# Redesigning an antibody against a bacterial imine deaminase

The target is a bacterial reactive intermediate/imine deaminase.

Target sequence: MHTKIHSDKAPAALGPYSQGISTTNRLYISGQLGVDAATGKMPDEFAEQAALVMRNIGFILAEAGFEFKDIVKTTIFLSSMENFGVINEIYGAYFTEHKPARSCFEVGRLPKDAKVEIEVIAEK

Starting antibody Fv, with heavy (HC) and light (LC) chains each numbered sequentially: VH: EVQLVQSGAEVKKPGESLKISCKGSGYTFTDDAIGWVRQMPGKGLEWMGDIYSYFNYKTYSEKFKVQVTISADKSISTAYLQWSSLKASDTAMYYCARPRKEGGTLLFSAYDYWGQGTLVTVSS VL: DIVMTQTPLSLSVTPGQPASISCRSSQSDLYGIGITLVHWYLQKPGQSPQLLIYKTKNRASGVPDRFSGSGSGTDFTLKISRVEAEDVGVYYCSQRLFFKLTFGQGTKVEIK

Co-folded model of the target and the binder:
């Protein structure tokens, strides 16, 4: 049985997808952009977008009863690999002991011309 | 032992250029960062910006973003702060400092080691 | 940008008495995991700043245990349990967010 996960603190799903879907012991989080749900705005700077991405993931995890330590797989989409070091610093701050399996690569274009998007799979 | 040694005091006239240096020793310079902090006479500390040599990233305070250039030469473990055209209001003490790296990240870092300061005096 | 506001801006203390300095951040924890980290520095007269407390609570190497830090959310405190003559100087709090750093205005601590 699959449960739709929605946090009012994260950007609303404005399309044919959910913020997250959970099963008995797993959570799939749609790729998150660096949008502030309270203001609806995405900052221009990469580091600010990346931090908002991680914050939005945190809100969706909490809504589903999961934590960052439960994340087993991440995929990081970047508009430029020039930001690989910066994303590692911001992303890495959330994974102090365990580190999930990860893919990170450059893409042609992201929604809203974002500089970063991260999708997540968590498991308990 | 970690040490940051700055170049000596400077006396300059308005409109002149200047480049001051901060040489690190006792640690792996290419794995860390150097920040620059201004202290005007009788005033508090103002963050100017950091350079992260590890991934060739630099960030500035909005106040200083167009006024100075921060750079580094990894081959000699040295960071630089540079003005193209000094103003009398640039008269201050300038410190370099090293962000503390813990758990593989500089994201939340404090400055654990500071240079001795470089006094810059700009007068006609 | 974050604004860090210290109170008081000046503090005159009898030797051996406690002192307390407050630091308020203009923003609460933004990381989605309930953490906020503040660092404290001391600048003694005529010297470079030195790190006292990092990550809100942790004393830097060589810092006496009379110094302690606490706080959460937007409110942080540095305490000196027994002020000594060598503690004279200006104390700064700071916070780093997205690699950008902000200092508080400083608190000057003097001995009566």
């Amino acid at each position: 049985m699959h449960t739709k996960i929605h946090s009012d603190k994260a950007p609303a799903a404005l399309g044919p997808y959910s913020q997250g879907i959970s099963t008995t012991n797993r959570l799939y989080i749609s790729g998150q952009l660096g949008v502030d749900a309270a203001t609806g705005k995405m900052p221009d700077e990469f580091a600010e977008q990346a931090a908002l991405v991680m914050r939005n993931i945190g809100f969706i995890l909490a809504e589903a009863g999961f934590e960052f330590k439960d994340i087993v797989k991440t995929t990081i989409f970047l508009s430029s690999m020039e930001n690989f070091g910066v994303i590692n610093e911001i992303y890495g701050a959330y994974f102090t002991e365990h580190k999930p399996a990860r893919s990170c690569f450059e893409v042609g274009r992201l929604p809203k011309d974002a500089k970063v998007e991260i999708e997540v799979i968590a498991e308990k | 032992e970690v040490q940051l040694v700055q170049s000596g005091a400077e006396v300059k006239k308005p409109g002149e250029s200047l480049k001051i240096s901060c040489k690190g020793s006792g640690y792996t310079f290419t794995d860390d960062a150097i920040g620059w902090v201004r202290q005007m006479p009788g005033k508090g500390l103002e963050w100017m910006g950091d350079i992260y040599s590890y991934f060739n990233y630099k960030t500035y305070s909005e106040k200083f973003k167009v006024q100075v250039t921060i750079s580094a030469d990894k081959s000699i473990s040295t960071a630089y702060l540079q003005w193209s055209s000094l103003k009398a209001s640039d008269t201050a003490m300038y410190y370099c400092a090293r962000p503390r790296k813990e758990g593989g990240t500089l994201l939340f870092s404090a400055y654990d080691y500071w240079g001795q300061g470089t006094l810059v005096t700009v007068s006609s | 940008d974050i604004v860090m506001t210290q109170t008081p801006l000046s503090l005159s203390v009898t030797p051996g008495q406690p002192a307390s300095i407050s630091c308020r951040s203009s923003q609460s924890d933004l990381y989605g995991i309930g953490i906020t980290l503040v660092h404290w520095y001391l600048q003694k007269p005529g010297q470079s700043p030195q790190l006292l407390i990092y990550k809100t609570k942790n004393r830097a190497s060589g810092v006496p245990d009379r110094f302690s830090g606490s706080g959460s959310g937007t409110d942080f405190t540095l305490k000196i349990s027994r002020v000594e003559a060598e503690d004279v100087g200006v104390y700064y709090c700071s916070q780093r967010l997205f690699f950008k750093l902000t200092f508080g205005q400083g608190t000057k601590v003097e001995i009566k």

Every structure and binding outcome described here is a computational prediction rather than a measurement.

## Trial 1: HC E102D

HC Glu102, in CDR-H3, has no stable contact with the target and is shortened to aspartate. The variant is predicted to bind about as tightly as the starting design, which stays in place. Asp102 makes no stable contact either, probably explaining the indifference.

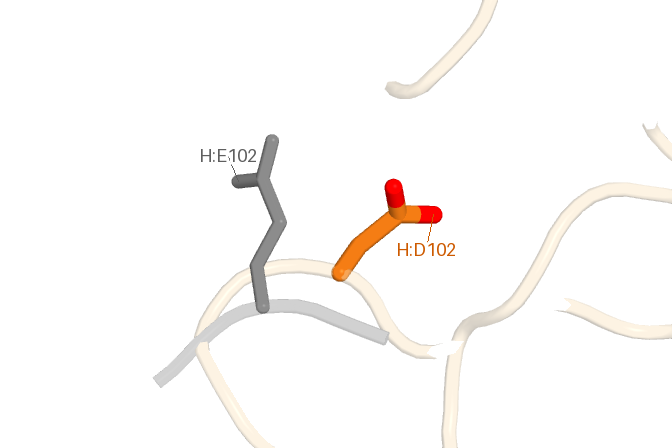
HC E102D, with the old side chain gray and the new one orange; target residues, blue in close-ups, are too distant to appear here. The close-ups each come from a single predicted structure, whose polar contacts are dashed; some don't hold up in repeat predictions, and the text doesn't count them.

## Trial 2: LC F99N

LC Phe99, in CDR-L3, rests against the target's Ala47, Val86, Glu89 and Ile90. With asparagine there, the antibody is predicted to bind far more weakly. No reliable bound arrangement emerges, plausibly because a small polar amide cannot cover this largely hydrophobic patch as the ring does.

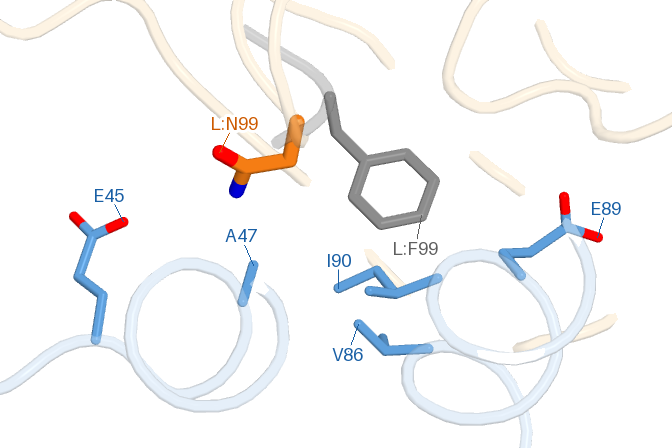
LC F99N laid onto the earlier pose, with target Glu45, Ala47, Val86, Glu89 and Ile90.

## Trial 3: HC F55N

Asparagine replaces HC Phe55, a CDR-H2 residue lying across Gly85, Val86 and Glu89 on a target helix. This design is predicted to bind far more weakly, and its placement on the target becomes uncertain. Glycine leaves the helix surface exposed, which probably suits a broad, flat ring.

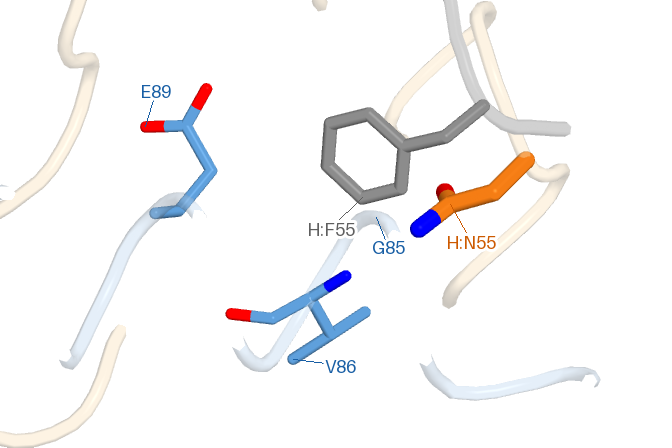
HC F55N beside target Gly85, Val86 and Glu89.

## Trial 4: LC G32W

LC Gly32, in CDR-L1, only grazes the target's Arg55, Gly58 and Phe59. Changed to tryptophan, it gives an antibody that is predicted to bind more tightly and becomes the best design so far.

Trp32 packs against all three residues plus the target's Ala62 and Phe68, and hydrogen bonds to the Arg55 backbone. The indole apparently fills space left open at target Gly58, supplying both a large nonpolar face and a hydrogen bond donor.

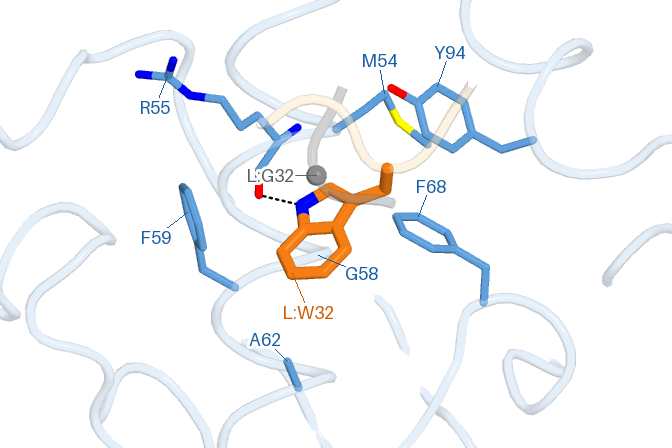
LC G32W with target residues including Arg55, Gly58, Phe59, Ala62 and Phe68.

## Trial 5: LC G34P

Proline replaces LC Gly34, a CDR-L1 residue with no lasting target contact. The variant is predicted to bind far more weakly than the best design so far.

The antibody shifts on the target. Pro34 meets target Tyr94 and new hydrogen bonds form elsewhere, but LC Tyr31 loses its packing against target Ala51, as does LC Trp32 against target Arg55 and Gly58. Proline's restricted backbone may bend the loop away from its useful shape.

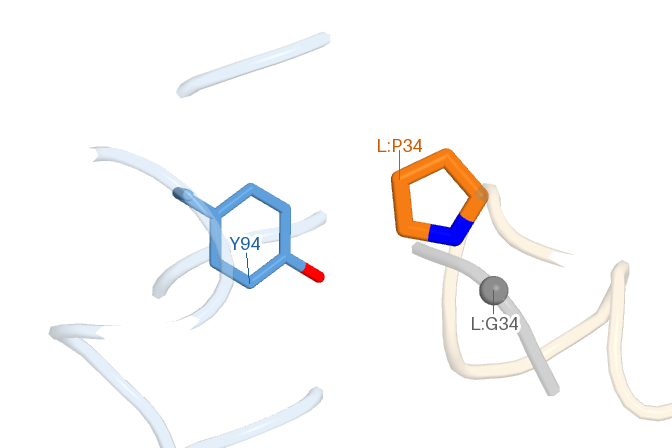
LC G34P near target Tyr94, with the old binder laid onto the new pose.

## Trial 6: HC F55N

HC Phe55, still covering target Gly85, Val86 and Glu89, again becomes asparagine, now with LC Trp32 present. The result is predicted to bind more weakly. Asn55 merely brushes target Val86, and a new contact between HC Tyr57 and target Ala47 does not seem to make up for the missing ring.

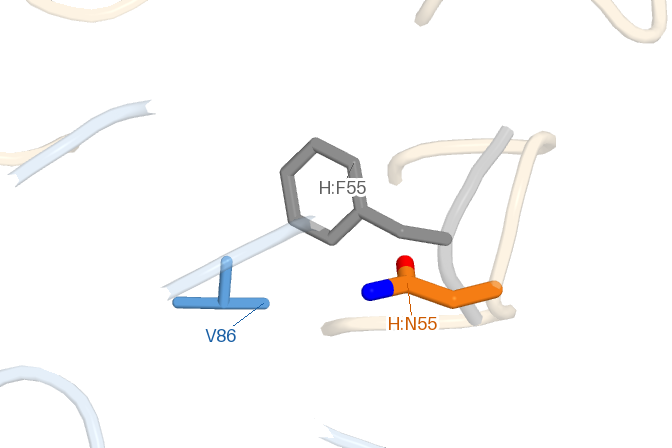
HC F55N near target Val86, with the old binder laid onto the new pose.

## Trial 7: HC Y57V + HC T105S + HC L107W

This trial changes HC Tyr57, which touches target Val86; HC Thr105, which hydrogen bonds to target Glu89; and HC Leu107, which lies against target Glu89 and Ile90. With valine, serine and tryptophan respectively, the design is predicted to bind far more weakly.

There is no dependable pose to inspect. Lost aromatic packing or crowding by tryptophan could be responsible, but the changes cannot be separated.

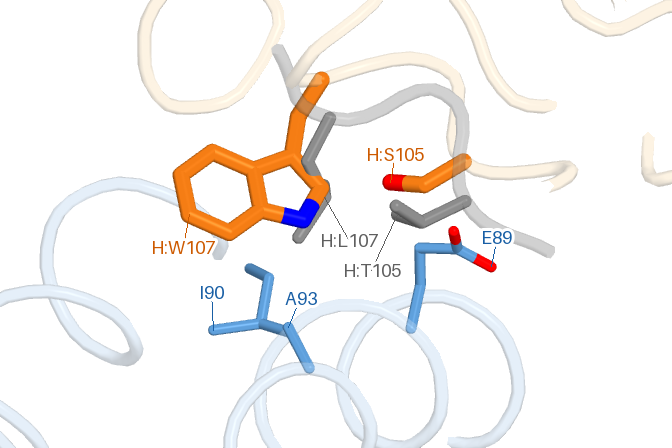
HC T105S + HC L107W laid onto the earlier pose, with target Glu89, Ile90 and Ala93.

## Trial 8: HC T105L + LC Y31F + LC G34P

HC Thr105, hydrogen bonded to target Glu89, becomes leucine, and the noncontacting LC Gly34 becomes proline. Phenylalanine replaces LC Tyr31, which packs against target Ala51 and Arg55 and bonds through its backbone to target Tyr94. The combination is predicted to bind more weakly.

Leu105 lies against target Glu89 and Ala93, and the HC Leu107 backbone gains a hydrogen bond to Glu89, but neither Phe31 nor Pro34 holds a contact. Proline is a reasonable suspect, given its effect alone in trial 5.

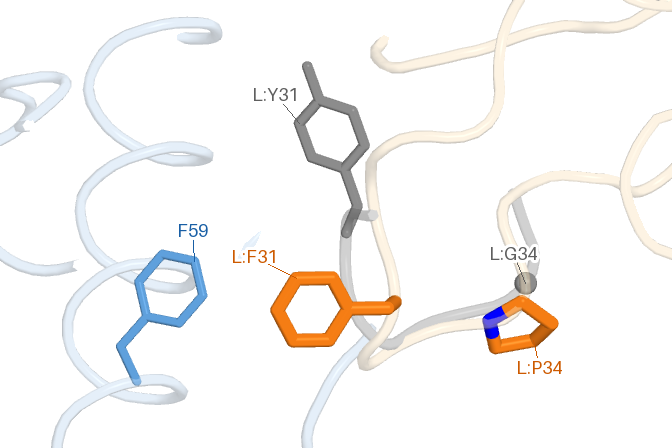
LC Y31F + LC G34P near target Phe59, with the old binder laid onto the new pose.

## Trial 9: HC T59E

HC Thr59, in CDR-H2, lightly touches target Glu45. With glutamate in its place, the antibody is predicted to bind more weakly. Glu59 finds no steady partner on the target, and LC Lys100 loses its salt bridge to Glu45. The added negative charge may repel Glu45 or distract the lysine.

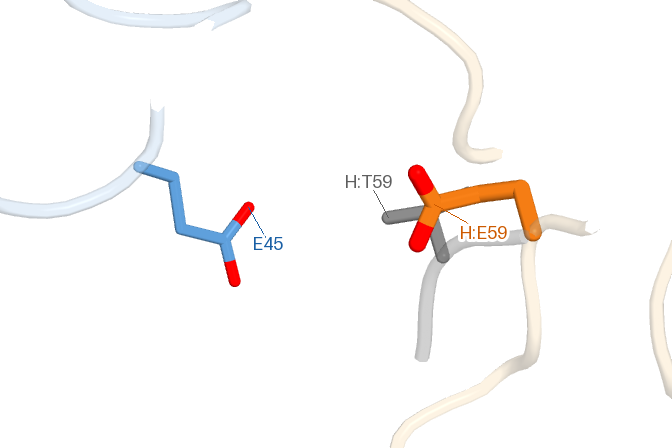
HC T59E beside target Glu45.

## Trial 10: LC Y31M + LC W32I + LC K100R

Methionine replaces LC Tyr31, on target Ala51 and Arg55. Isoleucine replaces LC Trp32, on the patch around target Gly58, and arginine replaces LC Lys100, paired with target Glu45. This variant is predicted to bind far more weakly.

Met31 now touches target Phe59, Ile32 makes only a backbone hydrogen bond to target Tyr94, and Arg100 forms no salt bridge despite its charge. Losing both rings probably hurts, though no single change is isolated.

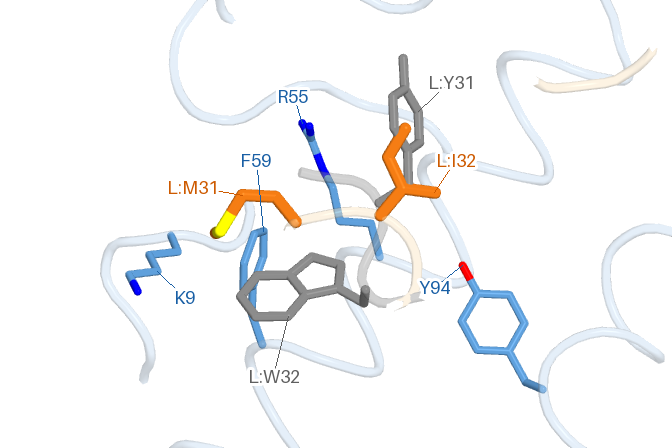
LC Y31M + LC W32I with target Lys9, Arg55, Phe59 and Tyr94, the old binder laid onto the new pose.

## Trial 11: LC Y31R

Here LC Tyr31, which contacts target Ala51, Arg55 and Tyr94, changes alone to arginine. The antibody is predicted to bind far more weakly and cannot be placed with confidence. A likely reason is that the change removes a packing ring while bringing positive charge next to the target's Arg55.

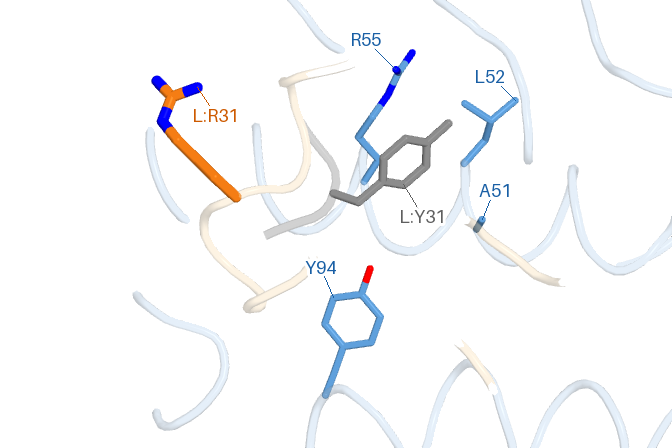
LC Y31R laid onto the earlier pose, with target Ala51, Leu52, Arg55 and Tyr94.

## Trial 12: LC Y31W + LC W32N + LC K100N

LC Tyr31 and LC Trp32, both against target Arg55, become tryptophan and asparagine, while LC Lys100, the partner of target Glu45, also becomes asparagine. The resulting design is predicted to bind far more weakly.

No convincing complex forms in the prediction, so contacts cannot assign blame. At least in this combination, tryptophan at LC position 31 does not appear to substitute for one at 32.

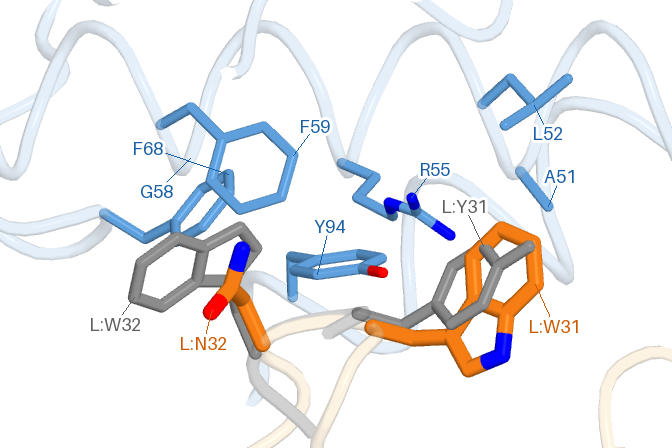
LC Y31W + LC W32N with target residues including Ala51, Arg55, Phe59 and Tyr94.

## Trial 13: LC Y31V + LC I33L + LC F98Y

LC Tyr31, on target Ala51 and Arg55, becomes valine. LC Ile33, on target Tyr94, becomes leucine, and LC Phe98, on target Ala51 and Ile90, becomes tyrosine. Together they yield a design predicted to bind more weakly.

Leu33 reaches target Ala93 as well as Tyr94, but Val31 has no stable contact and Tyr98 keeps only Ala51. Either the smaller side chain at 31 or the added hydroxyl in nonpolar surroundings could account for the loss.

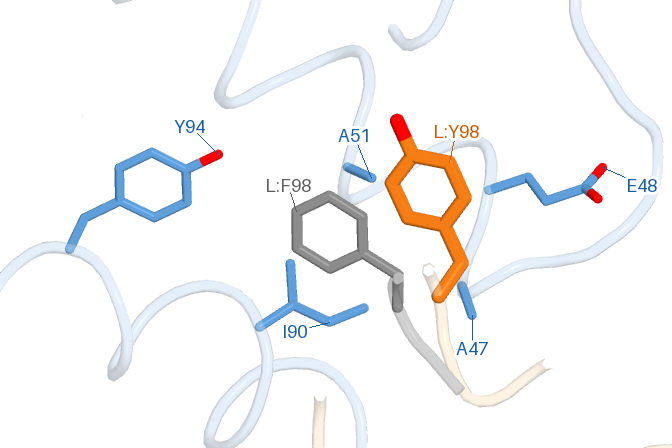
LC F98Y with target Ala47, Glu48, Ala51, Ile90 and Tyr94.

## Trial 14: HC P99R

HC Pro99, in CDR-H3, has no persistent target contact and is exchanged for arginine. Predicted binding is essentially unchanged, and the change is not kept. LC Phe98 picks up target Tyr94, but Arg99 itself stays unengaged, which may be why such different chemistry is tolerated.

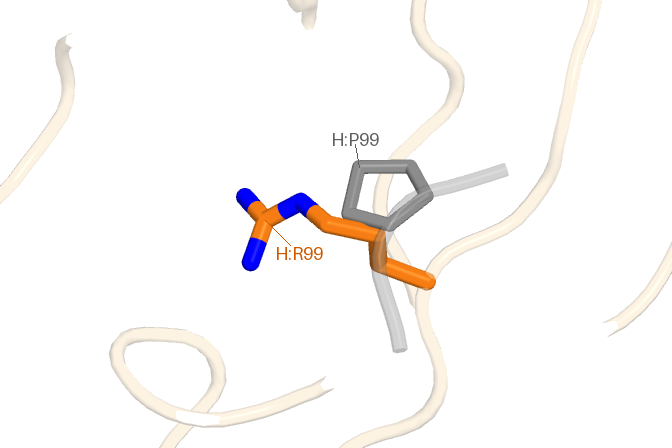
HC P99R, with no target residue near enough to draw.

## Trial 15: HC T105L + HC L107V + LC Y31F

Leucine replaces HC Thr105, hydrogen bonded to target Glu89, and valine replaces HC Leu107, on target Glu89 and Ile90. LC Tyr31, contacting target Ala51, Arg55 and Tyr94, becomes phenylalanine. This variant is predicted to bind more tightly and takes over as the best design so far.

Leu105 packs against target Glu89 and Gly92. Val107 retains its predecessor's packing and adds a backbone hydrogen bond to Glu89, while Phe31 keeps the tyrosine's contacts and adds target Leu52. HC Phe108 also gains target Ala93, and LC Phe98 gains target Tyr94.

A closer nonpolar fit probably explains the gain, though the credit belongs to the set. Two of these changes also appear in trial 8, which fits the suspicion about proline there without excluding a benefit from valine here.

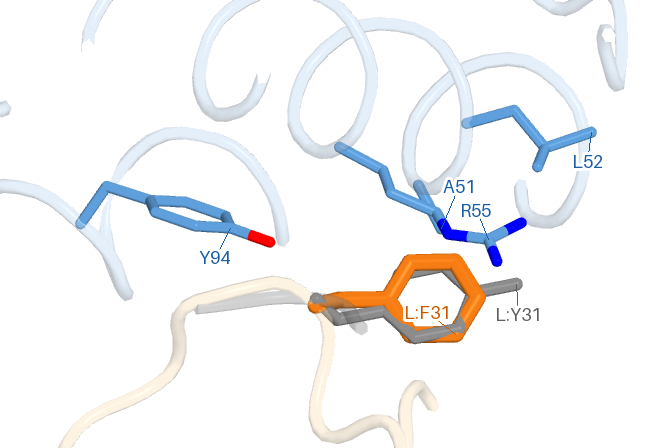
LC Y31F with target Ala51, Leu52, Arg55 and Tyr94.

## Trial 16: HC F55I + LC D29L + LC W32P

Isoleucine replaces HC Phe55, on target Gly85, Val86 and Glu89. Leucine replaces LC Asp29, salt bridged to target Arg55, and proline replaces LC Trp32, on the patch around target Gly58. The design is predicted to bind far more weakly.

Ile55 loses Glu89, although HC Tyr54 gains a hydrogen bond to it. The salt bridge disappears, Pro32 only skims target Tyr94, and LC Phe31 loses its contacts with target Ala51 and Tyr94. Disruption of CDR-L1 looks like the main cost, but the individual effects are unresolved.

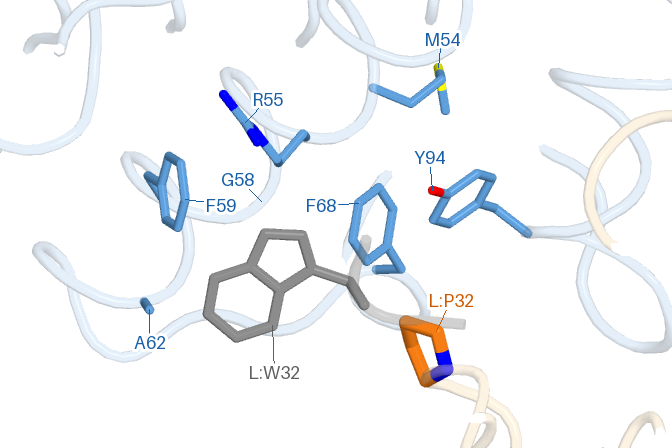
LC W32P with target residues including Arg55, Gly58, Phe59, Phe68 and Tyr94.

## Trial 17: LC V38L

LC Val38, in CDR-L1, makes no regular contact with the target and grows to leucine. The antibody is predicted to bind far more weakly.

Leu38 does not engage the target either, yet LC Phe31 loses its hold on target Ala51 and Tyr94, and LC Trp32 loses its hydrogen bond to target Arg55. Valine may support the loop from behind, where a larger side chain could displace the contacting residues.

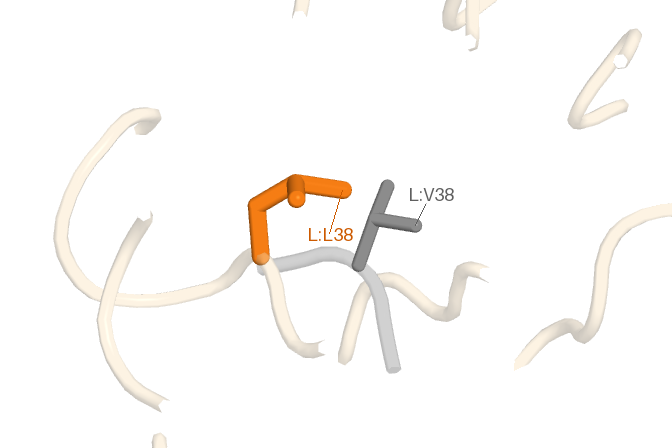
LC V38L, with no target residue near enough to draw.

## The final design

The best design overall comes from trial 15 and carries HC T105L + HC L107V + LC Y31F + LC G32W. It is predicted to bind far more tightly than the starting antibody, with a confidently modelled interface.

Final sequence: VH: EVQLVQSGAEVKKPGESLKISCKGSGYTFTDDAIGWVRQMPGKGLEWMGDIYSYFNYKTYSEKFKVQVTISADKSISTAYLQWSSLKASDTAMYYCARPRKEGGLLVFSAYDYWGQGTLVTVSS VL: DIVMTQTPLSLSVTPGQPASISCRSSQSDLFWIGITLVHWYLQKPGQSPQLLIYKTKNRASGVPDRFSGSGSGTDFTLKISRVEAEDVGVYYCSQRLFFKLTFGQGTKVEIK

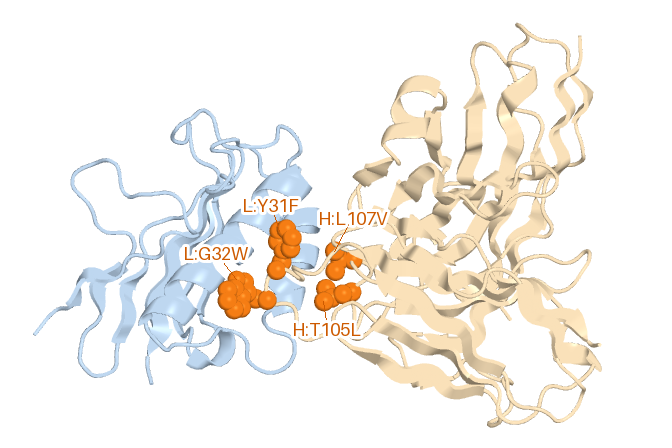
The final complex, with the target pale blue, the antibody pale orange and the changed side chains as orange spheres.

## What this target wants from a binder

The predictions favor aromatic and other nonpolar side chains laid against the target's helices. The clearest gain is tryptophan at LC 32, covering target Arg55, Gly58, Phe59, Ala62 and Phe68. Beside it, LC 31 suits phenylalanine or tyrosine against target Ala51 and Arg55. Phenylalanines at HC 55 and LC 99 cover the surface around target Val86, while LC Phe98 spans target Ala51, Ile90 and Tyr94.

In CDR-H3, HC Leu105 and Val107 are favored as a set with LC Phe31, and the backbone at HC 106 and 107 hydrogen bonds to target Glu89. Charge appears useful where it has a partner, as LC Asp29 has in target Arg55.

The predictions argue against small polar replacements for the contacting rings, and against like charges near target Arg55 or Glu45. They also favor keeping LC Gly34 and Val38, which make no stable target contact but seem to hold CDR-L1 in the shape its aromatic residues need.